User: What is the target, and where does the binder sit on it?

Reply: The target is SdhE, an FAD assembly factor. The site is a mostly helical surface with exposed aromatic and aliphatic side chains, bordered by charged residues and loops.

User: Here is the target sequence: MTDISLLRRKLMYRSWHRGCKETDILLGYFALKHLDKFSLNELIEYERIVDLDDYELYYYMTRKVDFPSNVSSKIMNLIIYFIEANPLCV

The starting binder is this nanobody: QVKLQESGGGLVQPGGSLRLSCASSVPISSFIAMGWYRQAPGKQRELVAGIADDGRIAYADSVKGRFTISRDDAKNTVFLQMNSLTTEDTAVYYCNALLLEDYELDQYWGQGTQVTVSS

Predicted structure:
């Protein structure tokens, strides 16, 4: 079992089990669509996003508050695009 | 062996309603999420509605307010109530279930049920 494979599996689990109901289902379906295609660096960037405070993350994901520069804009914009441009829950 | 069986599809006029059912051969409480996808000819399969094991629900924006997903754990069945149907809802509807054990994600799909909205 490789480190990237273990990290991907752990992040899939965490995407569905963050403990904030509003973000869990959104991040769960995002992870289902995208996580198998992420590189190690993208997984590390995603892990940092999953570690954010629940309300802070929700406000970034729904564009209620601009996310700061220390949050990966690549991964966060994928999440926002998933929510807004995909017909799922946007 | 997990098996999912959809029913309730058919032909309906615009503005009409249909109720889809998805029966599972195993307890649906074992899945982290179940849901409905649809695929129109020439288009990618898209998530329509999902329901997680903790009861949280997600809807595609195009169906929000018209469709309702629900589950009945005693019957091992997930439902999709579809109201105010339009021709844009015409597609094959697929039941989906997600099993996440030991950090292994497995997806299960039904064979699909055709929904056709036509005058």

How do they meet?

Reply: With each chain numbered sequentially, the binder's CDR1 lies against target W16, CDR2 against K21 and I25, and CDR3 along R9, M12, Y13 and L32. Framework L47 covers target Y29. All structures and binding changes here are computational predictions rather than observations. Each variant is compared with the reference, the best design so far.

User: What happens with the binder swaps L98Y and Y103N, in CDR3?

Reply: The variant ranks worse. In the reference, L98 rests against target W16 and L32, and Y103 against target Y13. The variant has no reliable pose. Tyrosine may crowd the first spot, or asparagine may cover too little of the second.

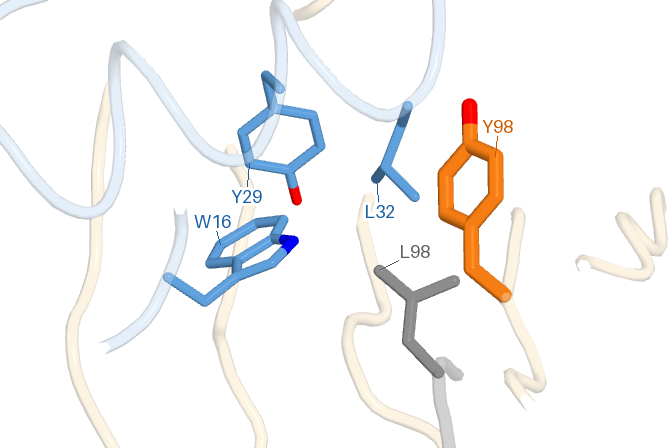
L98Y beside target W16, Y29 and L32, with the old side chain gray, the new one orange and target residues blue. Throughout, dashed lines are the polar contacts of just the one model drawn; some don't hold up in repeat predictions, and the text doesn't count them.

User: And R56N, in CDR2?

Reply: It scores below the reference. R56 lies along target K21, E22 and I25 and hydrogen-bonds to the K21 backbone. Asparagine is probably too short and polar to replace it, though no dependable pose shows this.

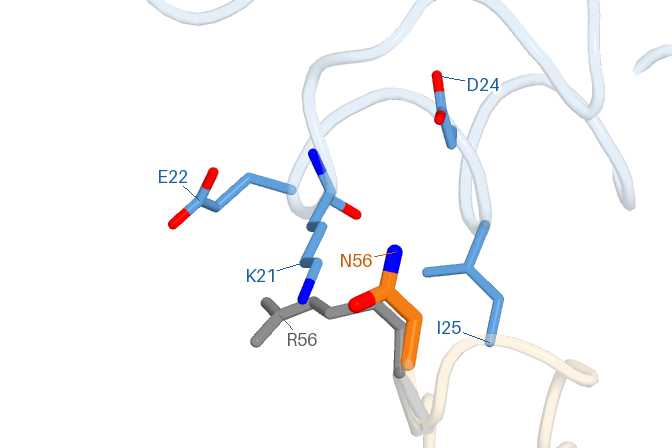
R56N overlaid on the reference pose, near target K21, E22, D24 and I25.

User: What about L100I with Y103F?

Reply: This pair ranks worse. Both original CDR3 residues touch target Y13. Moving a branch and removing a hydroxyl look like mild changes, yet the binder's placement becomes uncertain, and the contacts don't reveal why.

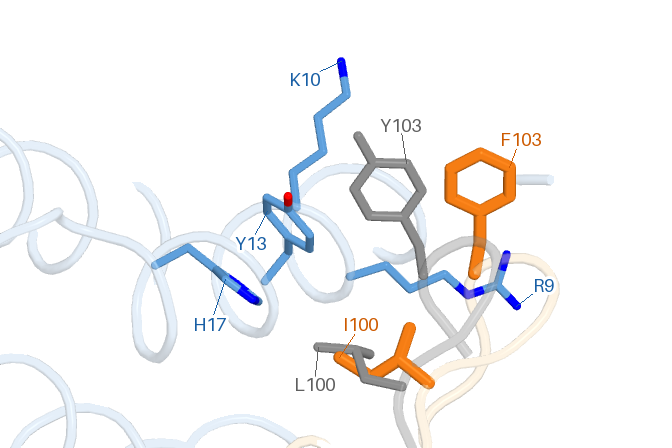
L100I and Y103F overlaid on the reference pose, near target R9, Y13 and H17.

User: How do R56K and Y59R fare in CDR2?

Reply: They score below the reference, without a trustworthy pose. Lysine keeps the charge of R56 but lacks its flat hydrogen-bonding tip. Y59 only grazes the target's P87–C89 loop, and arginine adds a charge there. Either swap could be responsible.

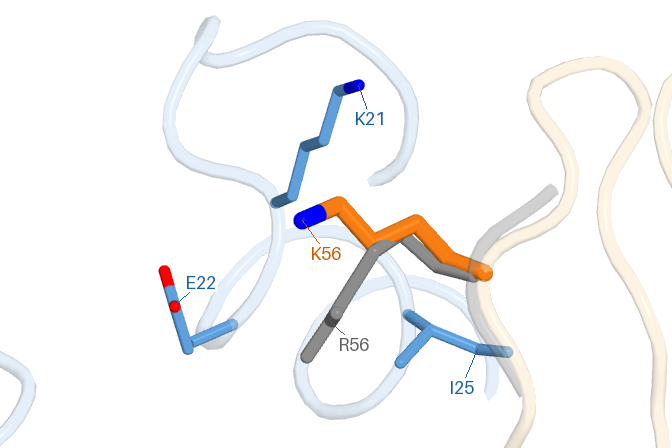
R56K overlaid on the reference pose, near target K21, E22 and I25.

User: What does I32P do in CDR1?

Reply: It ranks worse. I32 leans on target W16, and with proline the complex is poorly defined. Proline has less reach and restricts the backbone, so it may lose that contact or bend the loop.

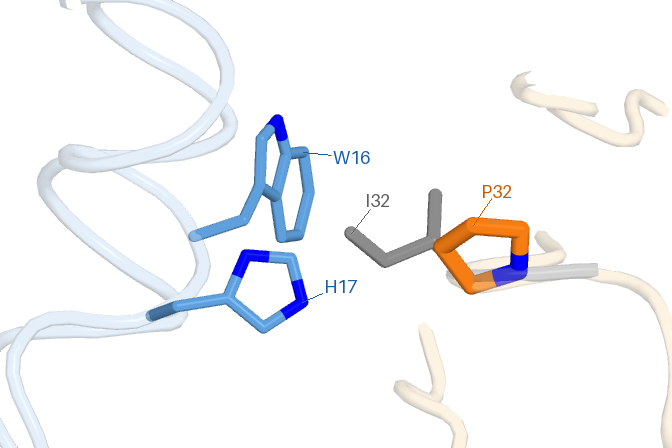
I32P overlaid on the reference pose, near target W16 and H17.

User: And G50F together with L98V?

Reply: The result scores below the reference and has no clear pose. G50, in CDR2, skims target I25 and Y29, where a ring may not fit. Valine also shortens the side chain that reaches target W16 and L32.

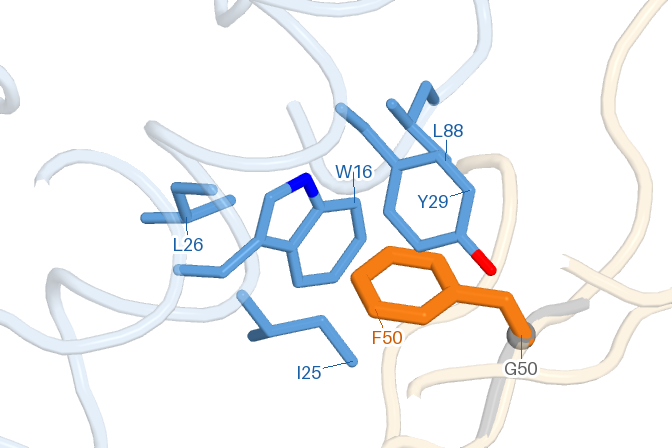
G50F overlaid on the reference pose, near target W16, I25 and Y29.

User: What about Q107F, near the end of CDR3?

Reply: That ranks worse. Q107 sits against target L32. Phenylalanine might seem a natural partner for leucine, but no convincing pose emerges, so the position may prefer something flexible or polar.

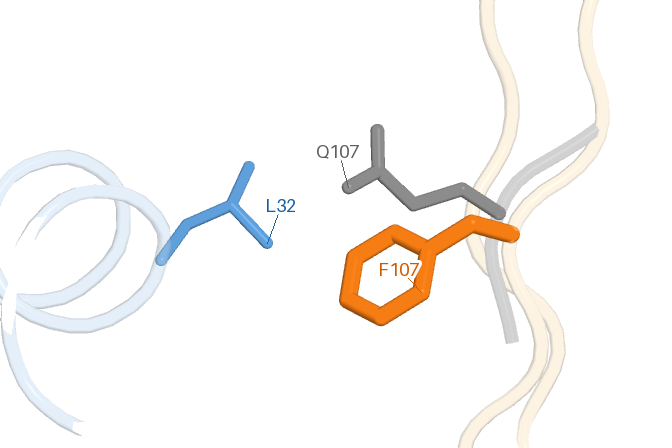
Q107F overlaid on the reference pose, near target L32.

User: How about M34L in CDR1 with I57T in CDR2?

Reply: The variant ranks about level, and the reference stays. Position 34 brushes target Y29 with either side chain. T57 brushes target I25 as isoleucine does, and also C89 and V90. Such light contacts probably contribute little.

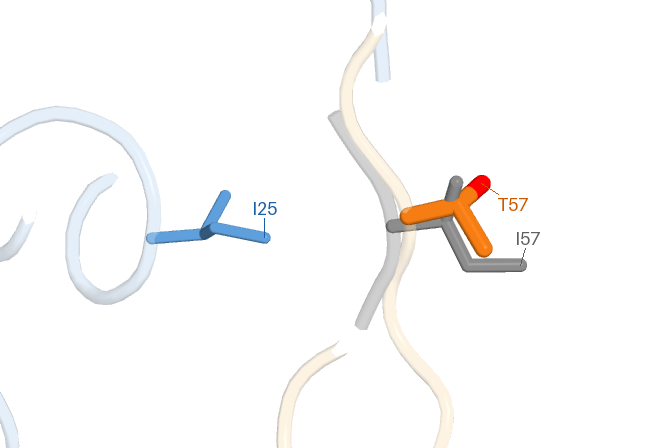
I57T beside target I25.

User: What does R56F give?

Reply: It scores below the reference, with the pose unresolved. A rigid ring cannot make arginine's hydrogen bond to the target K21 backbone, and may fit poorly between K21 and I25.

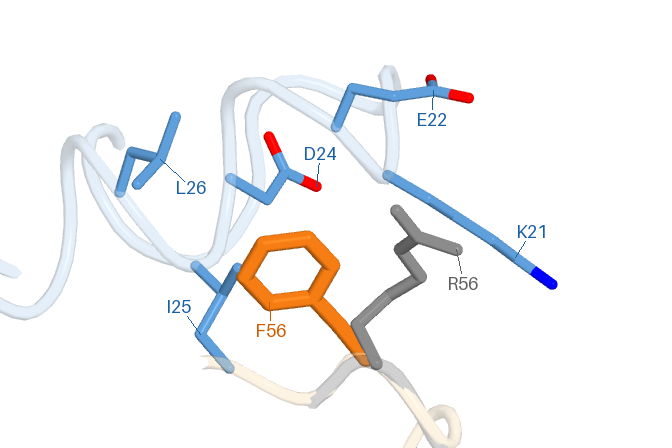
R56F overlaid on the reference pose, near target K21, D24 and I25.

User: And Q107Y?

Reply: It ranks worse, and the glutamine's contact with target L32 gives way to an uncertain pose. Adding a hydroxyl doesn't rescue the ring, which suggests that aromatic bulk is the difficulty.

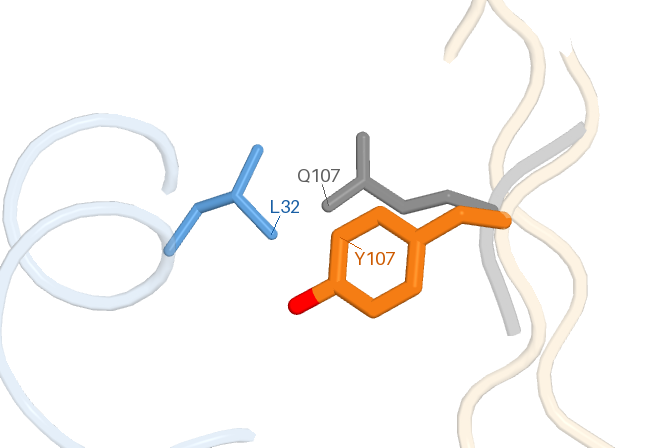
Q107Y overlaid on the reference pose, near target L32.

User: What about A33P in CDR1 with A52I in CDR2?

Reply: This variant ranks far better and becomes the reference. P33 keeps alanine's contact with target W16. A52 only grazes target I25, whereas I52 presses against W16, adding nonpolar surface around the indole ring.

The pose also shifts. Binder D53 now hydrogen-bonds to target H17, and R56 gains a salt bridge to D24 and a hydrogen bond to the W16 backbone. Binder D54 no longer sits near the like-charged D24. In exchange, R56 stops resting on K21 and L98 leaves W16. Better coverage of W16 and better charge pairing plausibly both help, but neither swap can be credited alone.

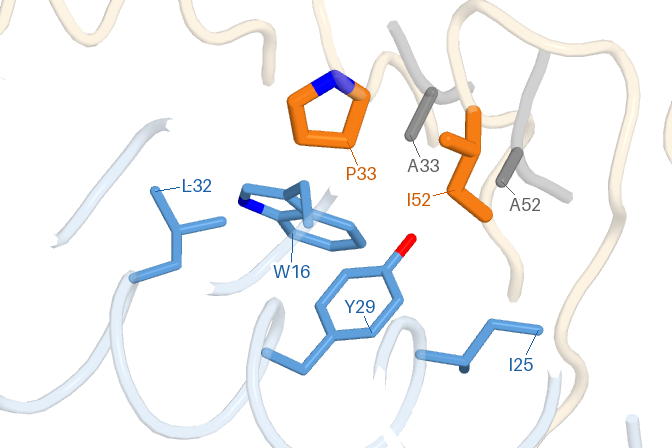
A33P and A52I beside target W16, I25, Y29 and L32.

User: How do L98N and L105Q do in CDR3?

Reply: They score below the new reference. N98 keeps target L32 but loses M12, while Q105 keeps M12 but loses R8 and R9. Binder P33 and R56 pick up contacts, but the hydrogen bond from D53 to target H17 goes, as do the I32–H17 and Q107–L32 contacts. Polar amides seem poor substitutes for leucines on this stretch of helix.

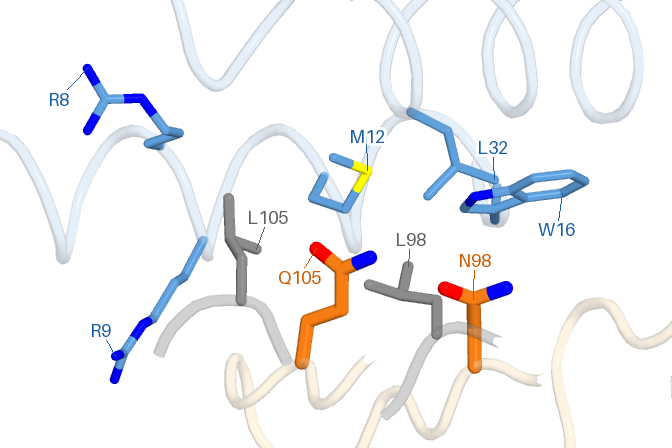
L98N and L105Q beside target R8, R9, M12 and L32.

User: And D54T, in CDR2?

Reply: It ranks better and is carried forward. D54 has no stable partner, while T54 lightly touches target W16 and H17. Binder D53 settles against H17, and R56 regains K21 while losing its hydrogen bond to the W16 backbone. Removing an unpaired charge at the rim may let the loop sit more snugly.

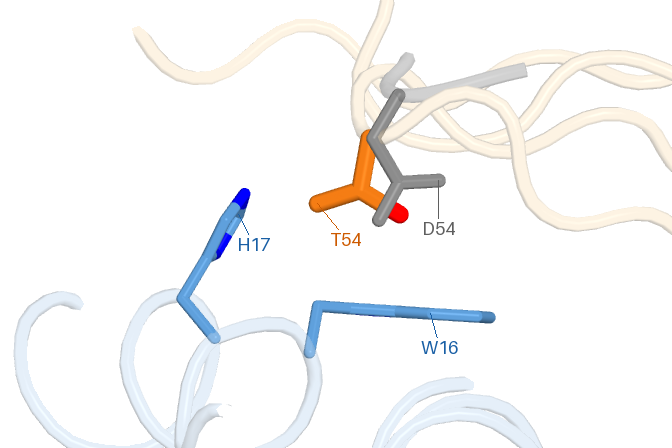
D54T beside target W16 and H17.

User: What happens with I52F in CDR2 and N96Q in CDR3?

Reply: The pair scores far below the reference, leaving no credible pose. I52 fits against target W16, and N96 just reaches target L32. Both replacements are larger, so crowding is plausible, especially from the ring.

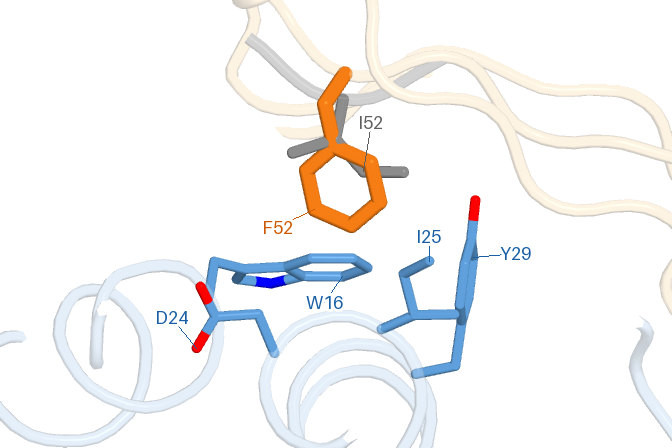
I52F overlaid on the reference pose, near target W16, I25 and Y29.

User: What about L98W and E104D, in CDR3?

Reply: This one ranks far worse. W98 holds on to target L32 but loses M12, and the shorter D104 loses glutamate's slight contact with R9. Binder I52 gains target I25 and R56 bonds to the G19 backbone, without making up the difference. Tryptophan may be the wrong shape here, though these changes only partly explain so large a drop.

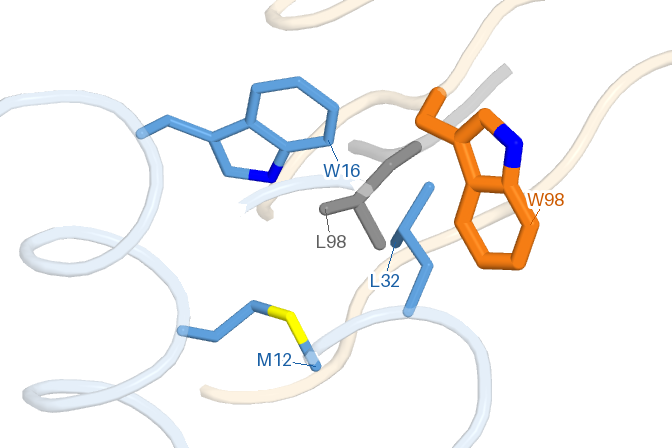
L98W beside target M12, W16 and L32.

User: And R56L in CDR2, with N96L and L105I in CDR3?

Reply: The variant scores above the reference and replaces it. L56 gives up the salt bridge to target D24 but stays against K21 and I25. L96 makes a real nonpolar contact with L32, which asparagine only brushes. I105 keeps R8, R9 and M12, and binder Q107 gains a hydrogen bond to the L32 backbone.

Arginine is therefore dispensable in this setting, perhaps because leucine mimics its nonpolar stem. The earlier swaps at 56 start from a different pose, and the gain here could come from any of the three changes.

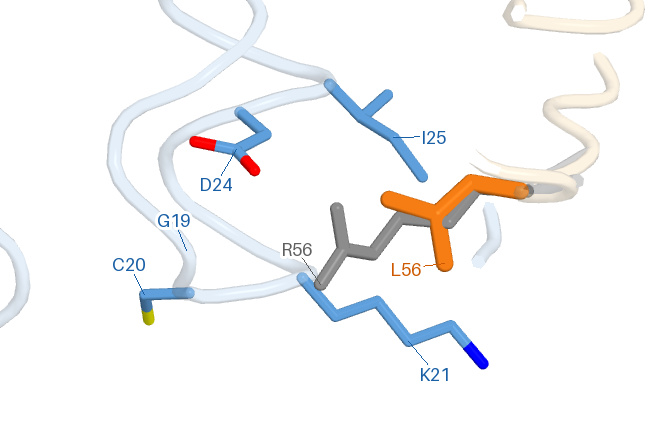
R56L beside target K21, D24 and I25.

User: Which design is best overall?

Reply: That last variant, which carries A33P, A52I, D54T, R56L, N96L and L105I. It ranks far better than the start, and its predicted interface is confident.

Its sequence is: QVKLQESGGGLVQPGGSLRLSCASSVPISSFIPMGWYRQAPGKQRELVAGIIDTGLIAYADSVKGRFTISRDDAKNTVFLQMNSLTTEDTAVYYCLALLLEDYEIDQYWGQGTQVTVSS

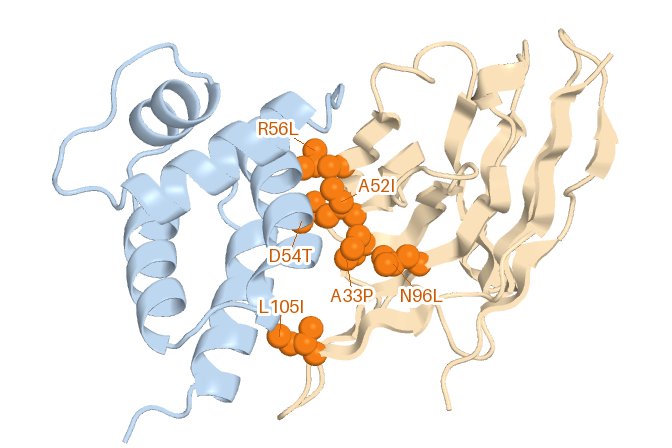
The final complex, with the target pale blue, the binder pale orange and side chains that differ from the start as orange spheres.

User: So what does this target want from a binder?

Reply: The predictions favor compact nonpolar side chains around target W16, supplied by binder I32, P33, I52 and L98. Aliphatic residues also suit the rest of the helical surface: L96 and L98 on target L32, L100 on M12 and Y13, I105 on R8, R9 and M12, L56 and A58 on I25, and L47 on Y29.

Polar contacts complete the modelled fit. Binder D53 bonds to target H17, Q107 to the L32 backbone, and the backbone of E101 and D102 to R9. Binder Y59 and D61 pair with the backbone of the target's P87–C89 loop. At 54, neutral threonine is preferred to aspartate.

The predictions disfavor proline at 32, aromatic rings at 107, and asparagine or phenylalanine at 56 in the starting pose. Rings at 50 or 52, amides at 98 and 105, and tyrosine, tryptophan or valine at 98 also appear only in lower-ranking variants, though always alongside another swap.